User: The target is a DUF6876 domain-containing protein from Aquimarina: MKSKQFILNQLASCKNSSNIYYHYLTEAYYTNGIIQLAELCECDWFINEALVICELFKDLVPFITIDFKKTDNNSKVIYSDGAAKELYRKEYNITNFPLDKQRLFFCNNTLQLPNEL

The starting antibody Fv: VH: EVQLVESGGGLVQPGGSLRLSCAASGFTSSYDVTHWVRQAPGKGLEWVASILESLDFTSYADSVKGRFTISADTSKNTAYLQMNSLRAEDTAVYYCARLSPPSGSHFFHDVKKIYWGQGTLVTVSS VL: DIQMTQSPSSLSASVGDRVTITCRASQSRRNNVAWYQQKPGKAPKLLIYSATYRPSGVPSRFSGSRSGTDFTLTISSLQPEDFATYYCQQRRSLLVMTFGQGTKVEIK

In silico complex, binder last:
Amino acid sequence: MKSKQFILNQLASCKNSSNIYYHYLTEAYYTNGIIQLAELCECDWFINEALVICELFKDLVPFITIDFKKTDNNSKVIYSDGAAKELYRKEYNITNFPLDKQRLFFCNNTLQLPNEL
Amino acid sequence: EVQLVESGGGLVQPGGSLRLSCAASGFTSSYDVTHWVRQAPGKGLEWVASILESLDFTSYADSVKGRFTISADTSKNTAYLQMNSLRAEDTAVYYCARLSPPSGSHFFHDVKKIYWGQGTLVTVSS
Amino acid sequence: DIQMTQSPSSLSASVGDRVTITCRASQSRRNNVAWYQQKPGKAPKLLIYSATYRPSGVPSRFSGSRSGTDFTLTISSLQPEDFATYYCQQRRSLLVMTFGQGTKVEIK
């Protein structure tokens, strides 16, 4: 696991990825920035679940914001539409995630980092 | 290895009720979706209902909505189909099917896997 | 309102023949079609998913393709074990799907 500052610097460098990848379970796409996040933070669980939940809502709303945050004893992930209406939330027993927060976007059937939009 | 075993089929009168079970072994339940698919004698496949067990999201075909309820007990690795107000046209073999990523694969390269039980016969007849 | 129109409903063929089965989706923006094989008294078996992808363990003579809203299953050289009924299936979401009416492939 890399330091928090190293991770933040690496993620900030992910911009406008021209390469997208296919997630066979959900039939959706994800960017190189998502691969970097998964590798740097060892968070396959977060990416897989985000893709699954977004698949359930993608025909209802054109844009989904995914917000991971650490809490006192747990972590939570909140899914919102583009107008800040909450769609879904879930709490997790994740204590070793290296970042205090992380936002993702899902639109055009693609999961990506905010700076890749 | 993964196994799905349906049970609970049988003969029932119109207007009656049955509860089907789909017992699973060798699965995690994190992202798994359980489907019920039926096939009337001599007819094609018809989707009936689905549940995403970890999140308790459900969907139903129009033909069964309001009469059938899908549920799951993750502690028992078992999904259920409660069938009420049964009609003659509900006569079919009922299959359960489970969509699950393969164990140990990278999340970005998961190969879609679907597993099927052998079916249980429901006959609705006077 | 999704409709899957599968054709033909049946066909007769000999071993070695090339067989083509077509499903038309009323509307689809995605490669969200799968193909299943079913033999009498057995559960369906997945042959193709995402329109063109063949799972490991499925013989290479099975292939899928797409042209617009038309999805095609091709068996390049029919084998004795391929006499079965074939279904296309469209998935709107993880939780919602529709099957075509099926194509019975019979020995000539």

How does it sit?

Model: Nothing here has been made or tested, so structures and binding effects are all predictions. The heavy chain (HC) and light chain (LC) are each numbered sequentially, and residues without a chain label are the target's. HC CDR-H1 and CDR-H2 lie along the helix bearing N48, V52 and L56, while CDR-H3 reaches L25, Y30 and I35. The LC meets Y24, E27 and E55.

User: LC N31, in CDR-L1, has no steady contact. What does LC N31->M do to the complex?

Model: Nothing notable is predicted. Methionine finds no partner either.

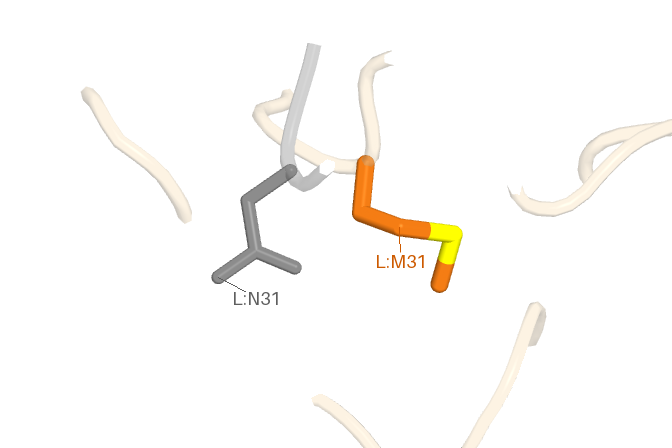
LC N31->M, with no target residue nearby; close-ups show old side chains gray, new ones orange and target residues blue. Each close-up shows one of several predicted models, with close polar atoms joined by dashes; a bond that most other predictions lack is treated as absent in the text.

User: HC Y31 packs against N48, E49 and V52, HC F107 contacts H23, A38, D44, I47 and N48, and HC D110 grazes Y24. How would you describe the impact of HC Y31->V + F107->L + D110->V?

Model: Negative, most likely. The variant has no reliable pose, and no single replacement can be blamed.

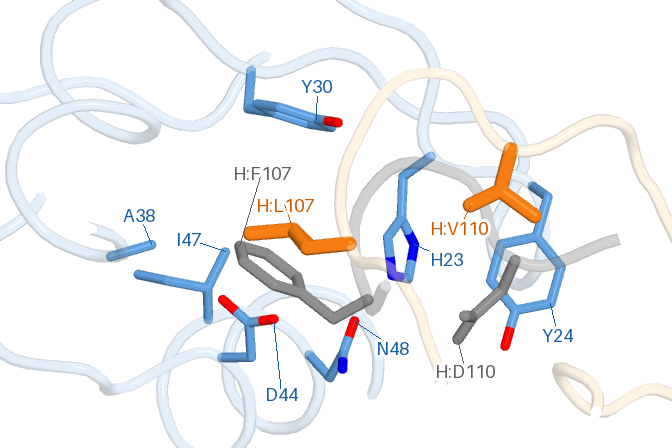
HC F107->L + D110->V near Y24, Y30 and D44.

User: HC F108, in CDR-H3, touches I35 and Y30, hydrogen-bonding to the latter through backbone. Suppose HC F108->W were introduced?

Model: Probably little change. Tryptophan only brushes Y22, H23 and Y24, so the original contacts seem dispensable.

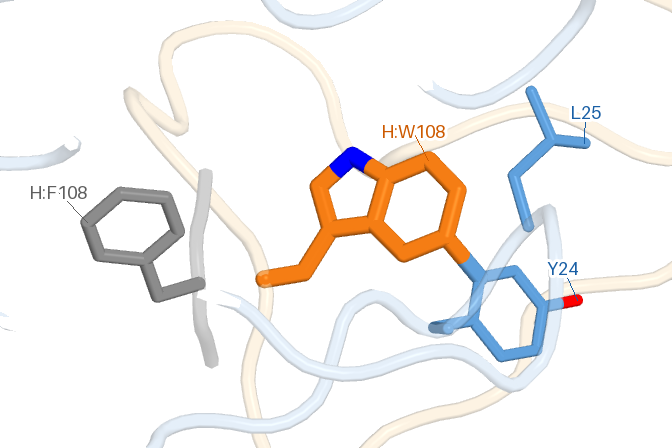
HC F108->W near Y24 and L25, with the old binder overlaid on the new pose.

User: LC R91, in CDR-L3, forms a salt bridge with E27. What does LC R91->L do?

Model: Nothing notable is predicted, although leucine has no lasting contact. That bridge apparently adds little here.

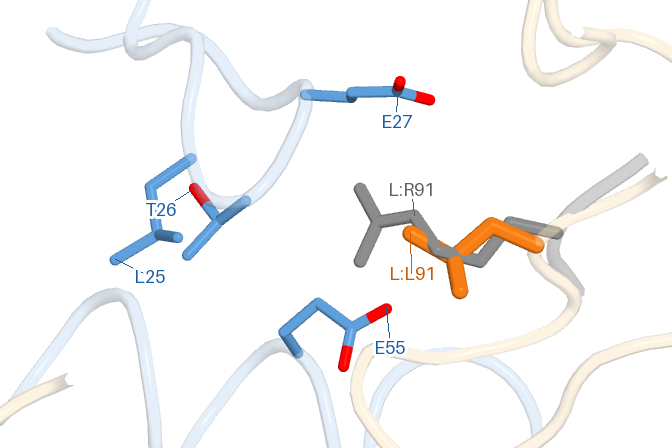
LC R91->L near L25, E27 and E55.

User: LC R30 lies against the like-charged K58. What is the impact of LC R30->M?

Model: Negligible, most likely. Methionine loses the contact, so removing repulsion may be offset by lost packing.

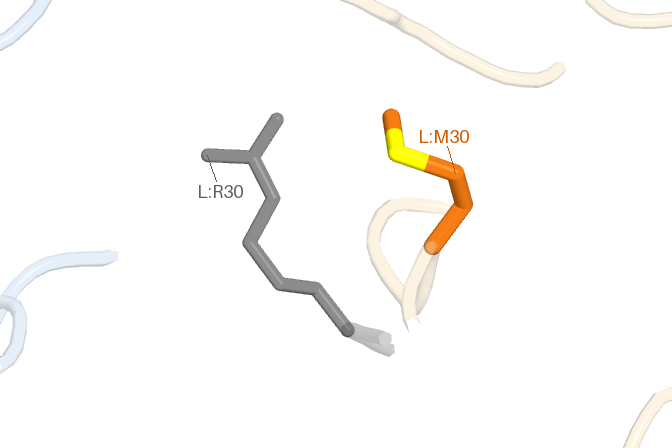
LC R30->M, with the old binder overlaid on the new pose and no target residue nearby.

User: Back to HC F108, beside Y30 and I35. Suppose HC F108->I were introduced?

Model: Binding would probably change little. Isoleucine holds no steady contact, again suggesting that the ring is not essential.

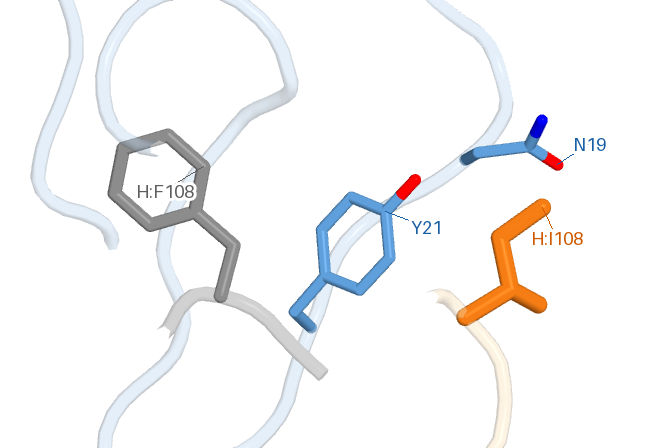
HC F108->I near N19 and Y21, with the old binder overlaid on the new pose.

User: HC F57 rests on L56 and Y88, HC D110 grazes Y24, and framework LC Y49 packs against Y24. What does HC F57->L + HC D110->E + LC Y49->N do?

Model: It is predicted to weaken the complex, leaving no trustworthy pose. Losing two aromatic rings may matter, but their effects are not isolated.

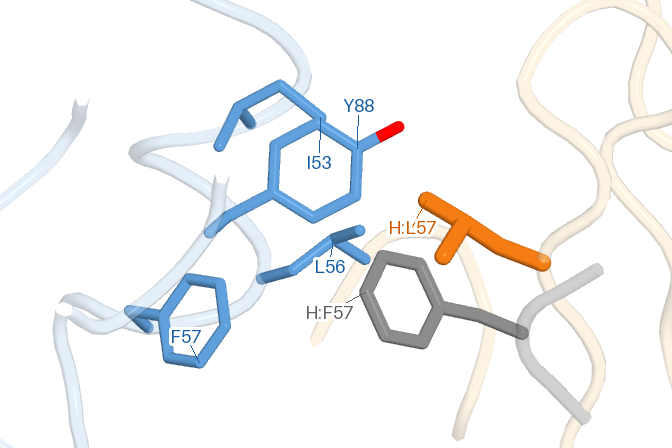
HC F57->L near I53, L56 and Y88.

User: HC Y31, in CDR-H1, covers N48, E49 and V52. What is the impact of HC Y31->V alone?

Model: Strongly positive, most likely, and this becomes the baseline. Valine keeps all three partners, while HC S30 gains a hydrogen bond to E49, HC L52 reaches V52 and HC L99 reaches Y24. A smaller side chain may let the loops settle against the helix. The earlier setback involving this valine presumably reflects its companions or the combination.

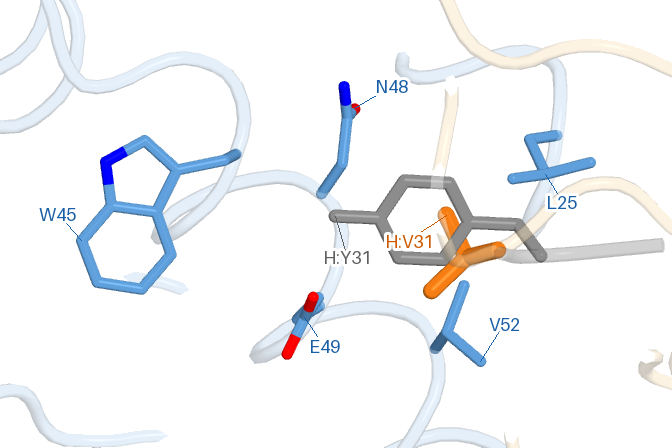
HC Y31->V near N48, E49 and V52.

User: HC K113, in CDR-H3, just brushes Y24. Suppose HC K113->F were introduced?

Model: Binding would probably weaken. Phenylalanine packs against Y24, but HC L99, HC P101 and HC K112 lose contacts with it. The ring may displace better interactions.

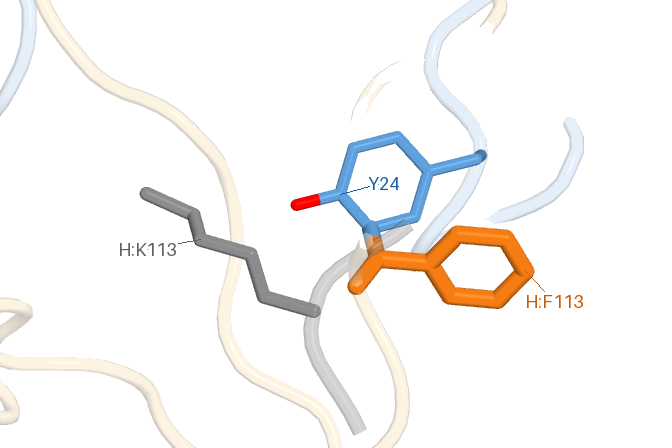
HC K113->F near Y24.

User: HC L99 packs against Y24 and L25, while HC D110 and HC K113 skim Y24. What does HC L99->V + D110->N + K113->A do?

Model: It is expected to weaken binding. Valine keeps both partners, asparagine has none, and alanine meets Y24. However, HC S100 and HC P101 lose backbone hydrogen bonds to Y24, which may explain the cost.

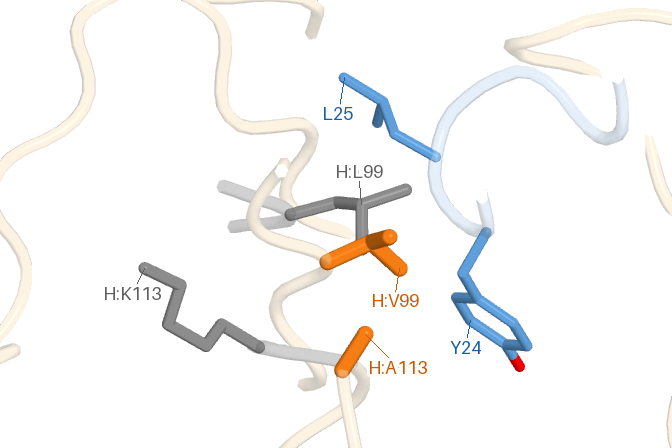
HC L99->V + K113->A near Y24 and L25.

User: HC L52 touches V52, HC F107 now contacts H23, Y30, D44, I47 and N48, and HC F108 touches I35. How would you describe HC L52->I + F107->L + F108->R?

Model: Positive, most likely, making this the baseline. Isoleucine spans V52 and L56, and leucine packs against Y30 and D44, with a backbone hydrogen bond to Y30. Arginine lays its long stem on I35 and forms a salt bridge with E39, plausibly suiting a spot where hydrophobic and acidic residues adjoin. None earns credit alone.

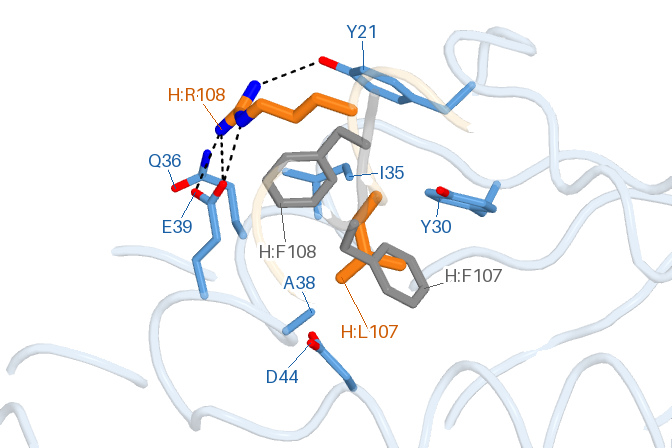
HC F107->L + F108->R near Y30, I35, E39 and D44.

User: HC H106, in CDR-H3, scarcely reaches Y30. Suppose HC H106->R were introduced?

Model: Probably little change. Arginine stays just as peripheral.

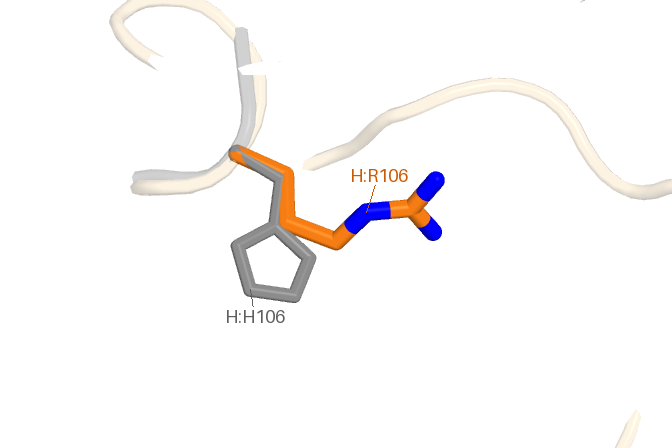
HC H106->R, with no target residue close enough to draw.

User: HC P101, in the same loop, packs against L25 and N48. What does HC P101->L do?

Model: It likely weakens the complex. Leucine keeps both partners, but HC S30 loses its bond to E49, HC V31 leaves N48 and HC I52 leaves V52. Proline's compact ring may help seat the neighboring loops.

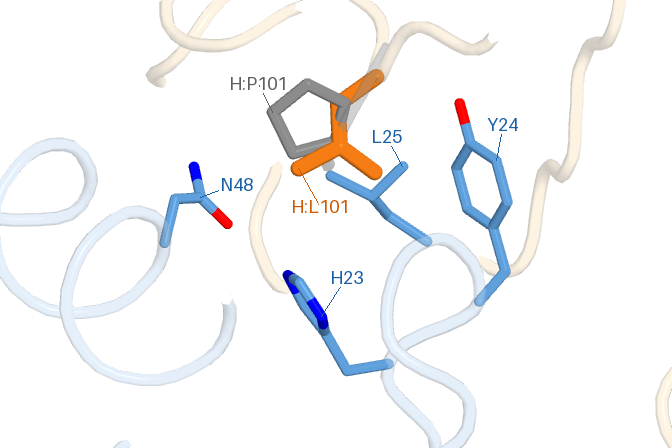
HC P101->L near H23, Y24, L25 and N48.

User: HC K112 packs against Y24 and hydrogen-bonds to it. What is the impact of HC K112->P?

Model: Positive, most likely, and it is carried into the baseline. Proline keeps the packing without the hydrogen bond, and HC V33 gains L25. Stiffening CDR-H3 may outweigh the lost bond.

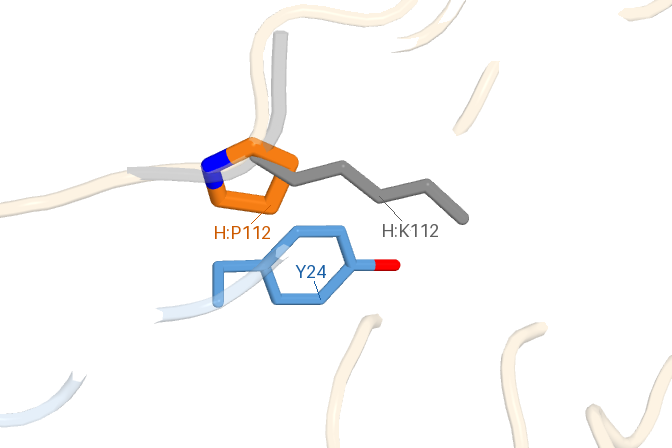
HC K112->P near Y24.

User: HC P112 rests on Y24, LC R30 now bridges to E27 near K58, and LC L94 contacts L25, V52 and E55. Suppose HC P112->L + LC R30->Y + LC L94->H were introduced?

Model: Binding would probably weaken greatly. Leucine touches Y24 and L25, tyrosine meets K58 without the salt bridge, and histidine only grazes L56. Lost rigidity, charge pairing and hydrophobic packing could each contribute.

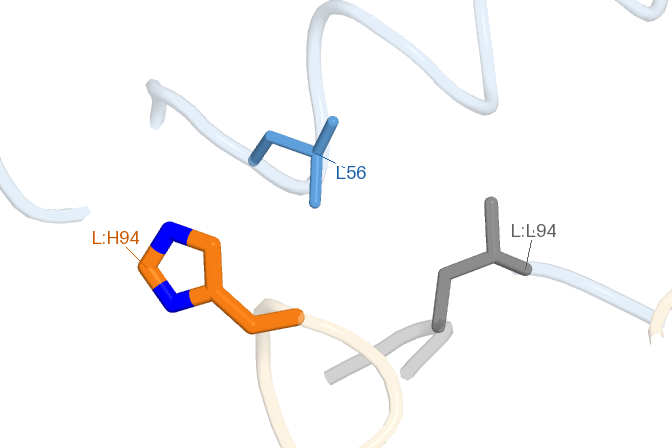
LC L94->H near L56, with the old binder overlaid on the new pose.

User: Which design comes out best?

Model: The one carrying HC Y31->V + L52->I + F107->L + F108->R + K112->P, predicted to bind far better than the start, with a confidently modelled interface: VH: EVQLVESGGGLVQPGGSLRLSCAASGFTSSVDVTHWVRQAPGKGLEWVASIIESLDFTSYADSVKGRFTISADTSKNTAYLQMNSLRAEDTAVYYCARLSPPSGSHLRHDVPKIYWGQGTLVTVSS VL: DIQMTQSPSSLSASVGDRVTITCRASQSRRNNVAWYQQKPGKAPKLLIYSATYRPSGVPSRFSGSRSGTDFTLTISSLQPEDFATYYCQQRRSLLVMTFGQGTKVEIK

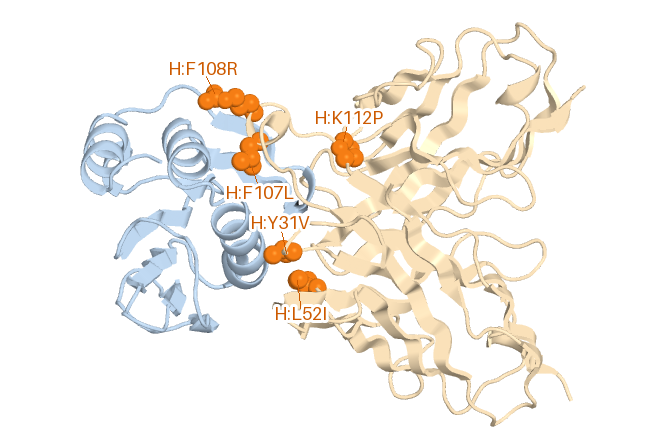
The final complex, target pale blue and binder pale orange, with changed side chains as orange spheres.

User: What does this target want from a binder?

Model: The predictions favor hydrophobic cover along the helix from E49 to L56, with a small valine at HC 31, the clearest single gain, alongside HC I52, HC L55, HC F57 and LC L94. Around Y24 and L25 they favor prolines at HC 101 and HC 112, amid packing from HC V33, HC L99 and LC Y49.

HC L107 at Y30 and HC R108 at E39 are supported only jointly with HC I52. LC R30 and LC R91 pair with E27, though each was replaceable in the starting design.

The predictions discourage phenylalanine at HC 113, leucine at HC 101, and combinations that strip hydrophobic contacts. Every variant replacing HC D110 also fares worse, although that change is never isolated.